Target, a nucleoid-associated protein from Carboxydothermus (possibly a single domain of it): MVSKGKQEVEKLDLDKLLAQGKKELLAKKIETVSPGGGIKVVLNGLMEVMEIKISPSLFKEEKVEYLEKLLKETFNLAAKRAQKIIAEEVEKNLSNSPLSNLFNLFG

Starting antibody Fv: VH: QVQLVQSGAEVKKPGASVKVSCKASGYTFIVKSYHWVRQAPGQGLEWMGEILPFFGTTNYNEKFKSRVTMTRDTSTSTVYMELSSLRSEDTAVYYCAREESDNHLGLWGQGTTVTVSS VL: DIQMTQSPSSLSASVGDRVTITCRASQGINNYLAWYQQKPGKAPKLLIYSASKLHTGVPSRFSGSGSGTDFTFTISSLQPEDIATYYCQQGGLDTATFGQGTKLEIK

This is the structural model for those sequences.
Amino acid sequence: MVSKGKQEVEKLDLDKLLAQGKKELLAKKIETVSPGGGIKVVLNGLMEVMEIKISPSLFKEEKVEYLEKLLKETFNLAAKRAQKIIAEEVEKNLSNSPLSNLFNLFG
Amino acid sequence: QVQLVQSGAEVKKPGASVKVSCKASGYTFIVKSYHWVRQAPGQGLEWMGEILPFFGTTNYNEKFKSRVTMTRDTSTSTVYMELSSLRSEDTAVYYCAREESDNHLGLWGQGTTVTVSS
Amino acid sequence: DIQMTQSPSSLSASVGDRVTITCRASQGINNYLAWYQQKPGKAPKLLIYSASKLHTGVPSRFSGSGSGTDFTFTISSLQPEDIATYYCQQGGLDTATFGQGTKLEIK
């Protein structure tokens, strides 16, 4: 009885902490601009795409392949930056008791 | 203080594989990105790729992508770099390094010499 | 892929001289540039990050400047222990790229 109740309390604390962590990450904005400046991608801390802007000058040549290459590179850089921001946010909050316990289990 | 300690020197034949380990001290292991950089004798530094232990995600230099695998073991705070289909030109010192902010490498292992000879 | 080009590839200077090394990126990298010192048989040592910030414990005679594509590394008064090879490295893209290195010798 006590063991079962303690597990449910610990699960609820973990769920609440994960929800707060998700809320904090959703508020992060990671803006990435392509080499040369023609493409902007904005991700949030959960790596959702919030914005894409493409300079009209990139449509002067009808070559879709060039635009696709720039988009791929810009998204890859944005994803890499977002992952590092997520990791830094976890480290910043490492002193939180439930996160510290999870970190120790994985670590 | 945090240290990166790499596995010892290796001598390999062409066509073999090598797996170099890099053990980090400290409990910030999974949230820092780890890079592998090699240096052939008399040559400059060559970036091979990186791993972020938190997600286990990797990012490889295209030159090595078909032959390199980077992994981690969170229980031992260790990252690994495995290079397959070795050639004599893979003879080098292989360094691991931990990223600080902005993709800059502030902490380096001592290096692991890999010699590939027939 | 981005190319990082250092100039010069080697140089000789006297103790007390002001030494300047340049690094040029083939694409804009904002201020995501680092400078490393490597002595024979040793791992590289980070000197400058974010183009101009001194890493902890690095003597103030070392400095860096620049943004975008053109970067400069300076030793204000060369010391005998500064004999090394110096590398720039970009970190503003989804890959990291080192310059080819600059060997610095004392006359």

The site was largely helical, comprising Y66, N76, L77, K80, R81, Q83 to A87, V90, E91, F103 and F106, together with V33 on a strand and the loop residues S34 to G36 and G107. Target residues carry no prefix, whereas H: and L: mark the antibody's heavy and light chains, each numbered sequentially. All structures and binding effects described here were computed, and none was measured. Each variant was built on and compared with the baseline, the best design up to that point. The first baseline was the starting Fv, which could not be placed on the target with confidence.

The first variant combined H:K32H in CDR-H1 with H:E99D in CDR-H3 and was inferior by the score. One substitution removed most of a positive charge, and the other shortened an acidic side chain. Neither design had a reliable binding mode, so contacts could not explain the difference.

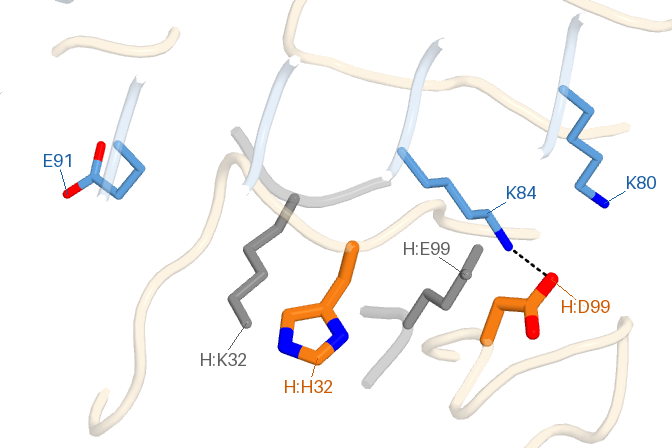
H:E99D and H:K32H beside K80, K84 and E91, with old side chains in gray, new ones in orange and target residues in blue. Each close-up shows one of several predicted models, with close polar atoms joined by dashes; only those that persist from model to model count as bonds in the text.

With H:V31H, H:L52N, H:N103E and L:L93W, computed binding went down. Two aliphatic heavy-chain residues became polar, CDR-H3 gained a charge and CDR-L3 a bulky ring. The placement remained uncertain, and no single substitution could be blamed.

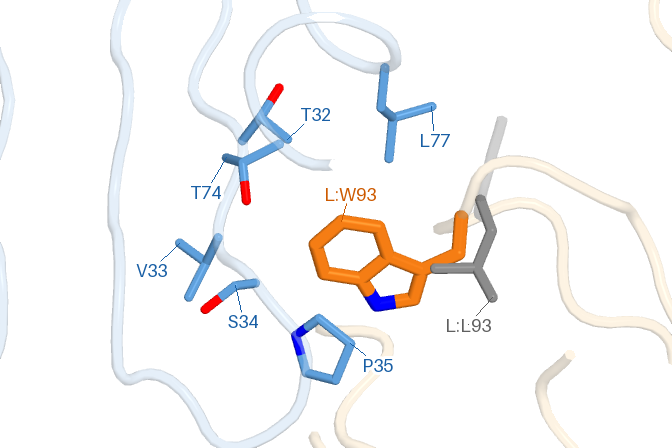
L:L93W with the target segment T32 to P35, along with T74 and L77.

H:N59Q, in CDR-H2, left predicted binding about the same. The longer amide grazed K80, apparently too lightly to matter, and was not retained.

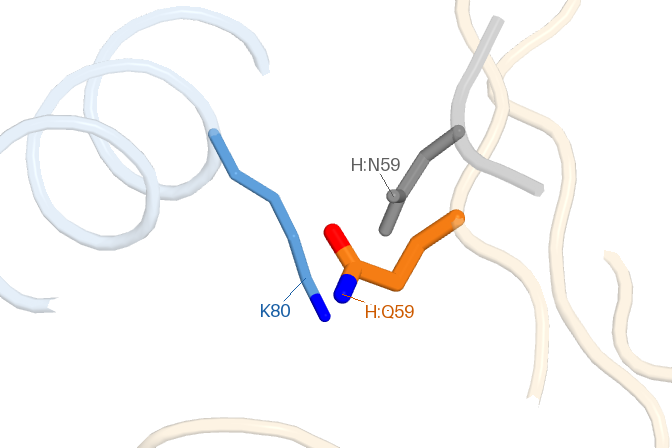
H:N59Q and the target's K80.

The predicted effect of H:K32N together with H:F55D was negative. A lysine became neutral and a CDR-H2 aromatic ring gave way to a small acid, but no dependable pose emerged to show which mattered.

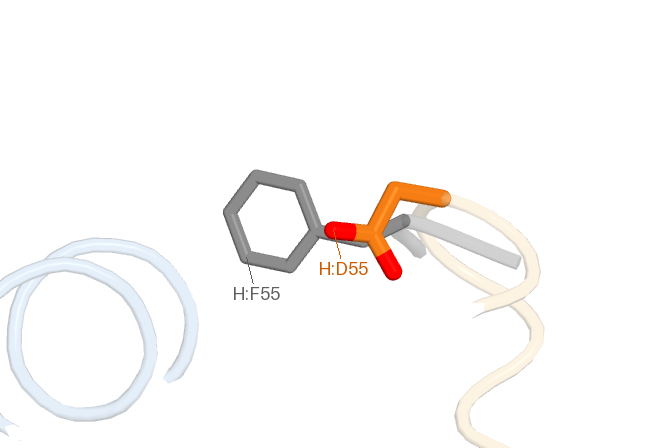
H:F55D, with the old binder laid onto the new pose and no target residue near enough to draw.

A variant carrying H:I30Y, H:V31L, H:E99S and L:L93D was predicted to bind more weakly. It enlarged two CDR-H1 side chains, removed an acid from CDR-H3 and added one to CDR-L3. Its orientation on the target was unresolved, leaving the cause unknown.

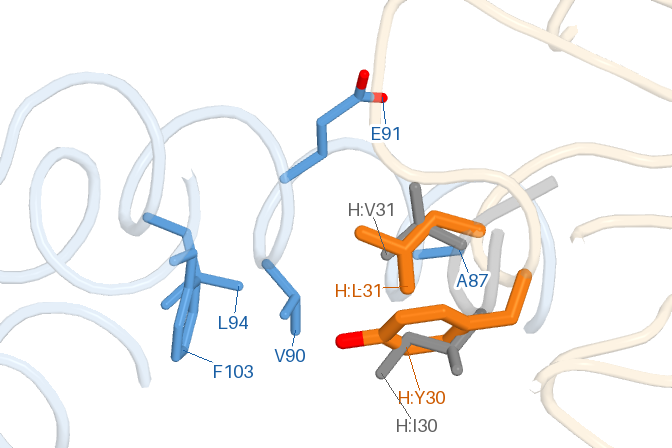
H:V31L and H:I30Y with the target's A87, V90, E91, L94 and F103.

Pairing H:I30T with H:N103D made no appreciable difference to the score. The threonine formed a hydrogen bond to E91, and the aspartate a salt bridge with K84. Although chemically well matched, these interactions brought no net gain, perhaps because exposed polar groups must give up water to pair.

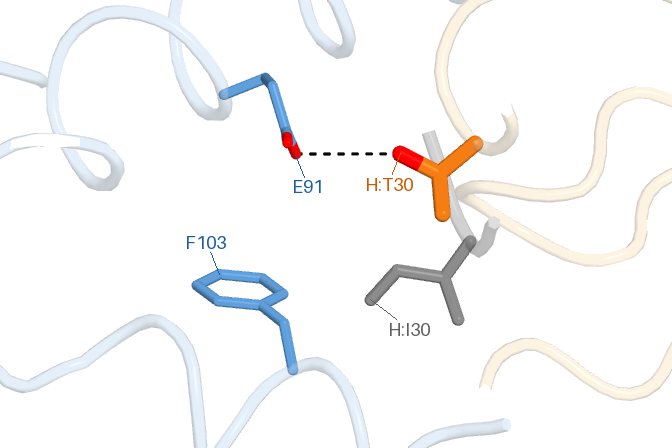
H:I30T alongside E91 and F103.

On its own, H:F55T lowered computed binding, and the starting Fv remained the baseline. There were no trustworthy contacts to compare, but the isolated substitution suggested that a small polar residue was a poor replacement for this ring.

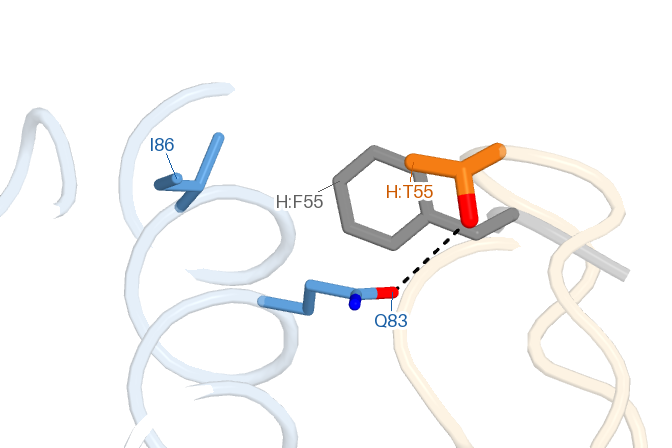
H:F55T alongside Q83 and I86.

H:D102F, in CDR-H3, was superior by the score and became the baseline. Where the aspartate design had lacked a settled pose, the phenylalanine lay against L77, K80, R81 and K84. A basic patch might seem to call for an acid, but lysine and arginine have long hydrocarbon stems. The ring probably supplied an anchor by covering those stems and the neighbouring leucine.

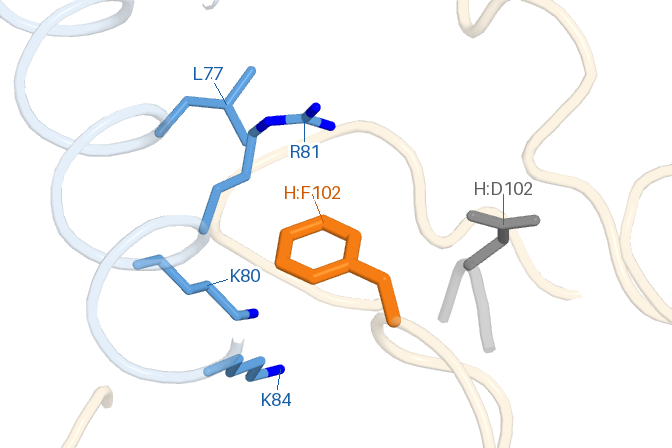
H:D102F among L77, K80, R81 and K84.

The modelled interface improved with H:N103D, L:N30Q, L:Y32W and L:L93S, and all four were carried forward. In CDR-L1, L:Q30 reached V33, whereas the shorter asparagine had made no stable contact. L:W32 traded the tyrosine's hydrogen bond to R81 for packing against it, an arrangement suited to a broad indole ring. L:S93 brushed P35, L77 and K80 as lightly as the leucine had, while H:D103 lost the asparagine's hydrogen bonds to K80 and K84 and had no persistent partner.

Elsewhere, H:F102 exchanged L77 and K80 for I85, H:I30 met F106, and the framework residue L:I2 met P35. The broader packing may have accounted for the gain, which could not be assigned to any one substitution.

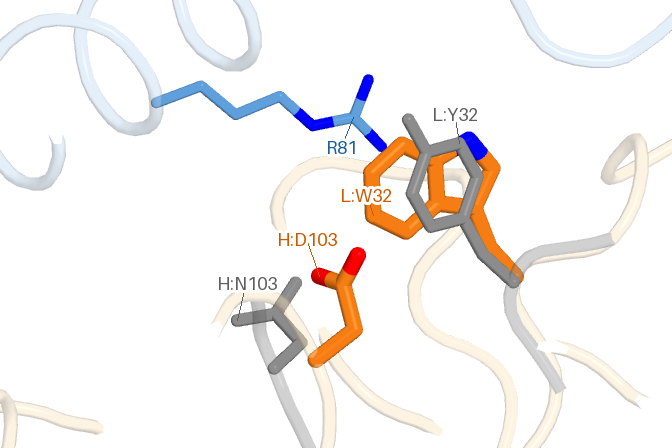
H:N103D and L:Y32W with R81, the old binder being laid onto the new pose.

H:T57S was essentially neutral in its predicted effect and was not adopted. Serine kept the threonine's hydrogen bond to Q83, implying that the methyl group contributed little at this CDR-H2 position.

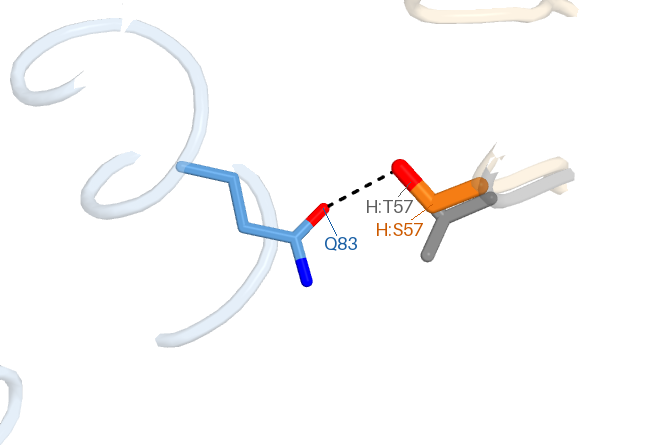
H:T57S and the target's Q83.

When H:K32Y was combined with H:F55Q, computed binding fell sharply, and the pose was no longer reliable. In the baseline, H:K32 had no lasting target contact, whereas H:F55 rested on Q83 and I86. Losing that nonpolar cover was a plausible cause, consistent with the aspartate and threonine variants at H:55. However, H:K32 had also been replaced only in inferior variants, and an indirect role for it could not be excluded.

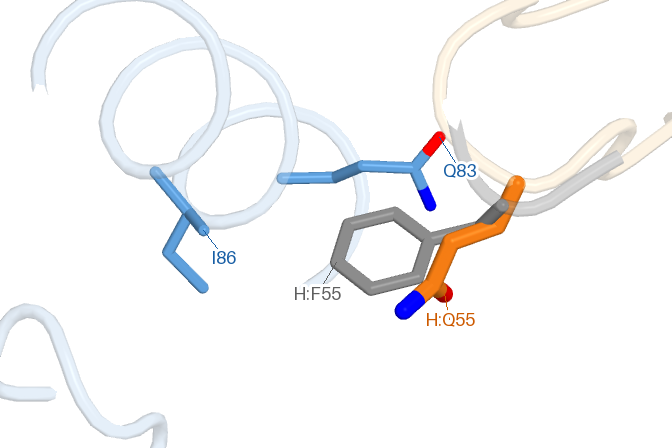
H:F55Q next to Q83 and I86.

The variant with H:E99D and L:D94L was predicted to bind far more tightly and became the baseline. The shorter H:D99 kept the salt bridge with K84 but gave up the glutamate's packing against it. K84 also gained hydrogen bonds from H:S33 and the backbone of H:S101, and H:L52 came to rest on K80. In CDR-L3, the aspartate had touched L77 and made a backbone hydrogen bond to K80, whereas L:L94 packed against N76 and K80.

The shorter acid may have let the heavy chain close around K84, while leucine may have been easier to bury than a carboxylate. Their contributions were not separated, and H:E99D had earlier appeared in an inferior variant, so any benefit from it may have depended on context.

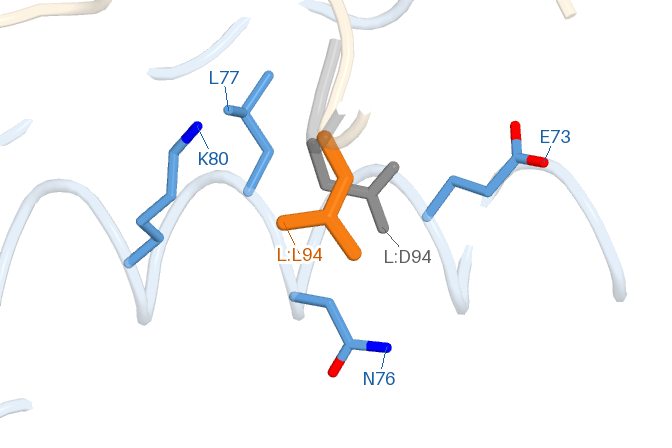
L:D94L with E73, N76, L77 and K80.

The modelled interface deteriorated severely with H:F102L, L:Q30Y, L:S93L and L:L94D, to the point that the Fv could not be confidently positioned. These substitutions shrank the side chain lying on R81, K84 and I85, enlarged the one against V33, and restored the original CDR-L3 residues. Weaker packing at H:102 and L:94 would fit the earlier results, although the four effects could not be disentangled.

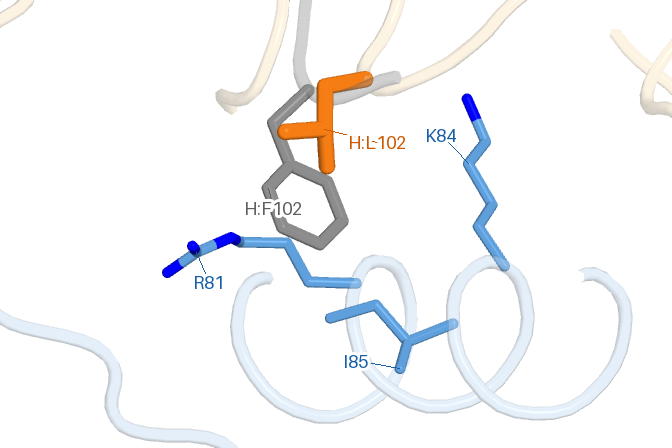
H:F102L with R81, K84 and I85.

Together, H:D99E, L:Q30N, L:L94E and L:T95H had a negative predicted effect. H:E99 kept the salt bridge and again packed on K84, but the hydrogen bonds from H:S33 and H:S101 disappeared, as did the contact of H:L52 with K80. These were the very interactions gained with H:E99D and L:D94L, which tied them more firmly to that pair of positions. L:N30 only skimmed V33, and L:H95, like the threonine, made no sustained contact. L:E94 packed against N76 and hydrogen-bonded to it and, through a backbone contact, to K80, yet these interactions did not make up the deficit.

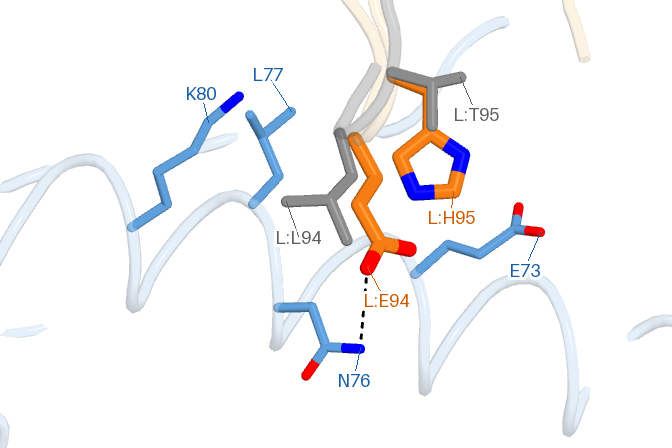
L:L94E and L:T95H with E73, N76, L77 and K80.

L:T95H alone left computed binding about level, and the baseline stood. Neither side chain engaged the target consistently. L:L94 shifted from K80 to L77, H:L52 left K80, and H:E50 and H:T57 gained packing on K80 and Q83, respectively. The histidine was therefore unlikely to have caused the preceding variant's decline by itself.

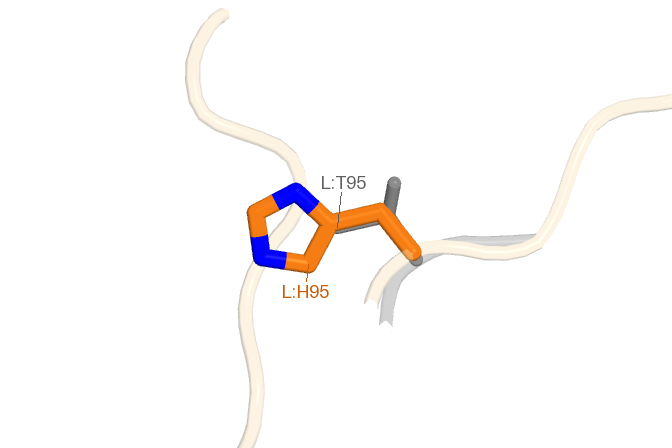
L:T95H, with no target residue close enough to be shown.

The best design overall carried H:E99D, H:D102F, H:N103D, L:N30Q, L:Y32W, L:L93S and L:D94L. It was far superior to the starting Fv by the score, although its interface was modelled with only moderate confidence.

Its sequence was: VH: QVQLVQSGAEVKKPGASVKVSCKASGYTFIVKSYHWVRQAPGQGLEWMGEILPFFGTTNYNEKFKSRVTMTRDTSTSTVYMELSSLRSEDTAVYYCARDESFDHLGLWGQGTTVTVSS VL: DIQMTQSPSSLSASVGDRVTITCRASQGIQNWLAWYQQKPGKAPKLLIYSASKLHTGVPSRFSGSGSGTDFTFTISSLQPEDIATYYCQQGGSLTATFGQGTKLEIK

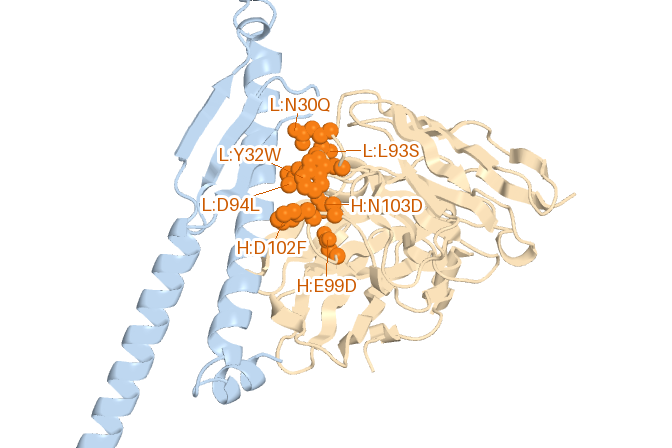
The whole final complex, with the target in pale blue, the binder in pale orange and side chains that differ from the start as orange spheres.

The predictions favored a binder that met the basic stretch of K80, R81 and K84 with both charge and nonpolar surface. In the final model, H:D99 formed a salt bridge with K84, while H:E50 and H:D103 bridged to both K80 and K84, the aspartate having found partners it lacked when first retained. H:S33 and the H:S101 backbone added hydrogen bonds to K84. The best-supported packing choice was phenylalanine at H:102, over R81, K84 and I85. Tryptophan at L:32 against R81, leucine at L:94 against N76 and K80, glutamine at L:30 against V33 and the shorter acid at H:99 were favored only as parts of combinations.

Farther along the site, the models supported keeping H:F55 on Q83 and I86, H:L52 on K80, Q83 and K84, and H:F54, which was never varied, on A87 and V90. Nonpolar H:I30 and H:V31 covered F106 and the patch of A87, E91 and F103, respectively. Either threonine or serine served Q83 from H:57, and the changes tried at H:59 and L:95 offered little. The predictions argued against a polar replacement for H:F55, against an acid at H:102 and, less directly, against an acid at L:94 or a smaller side chain in place of H:F102. They favored acids placed to reach the lysine tips, with aromatic or aliphatic side chains covering the stems beside them.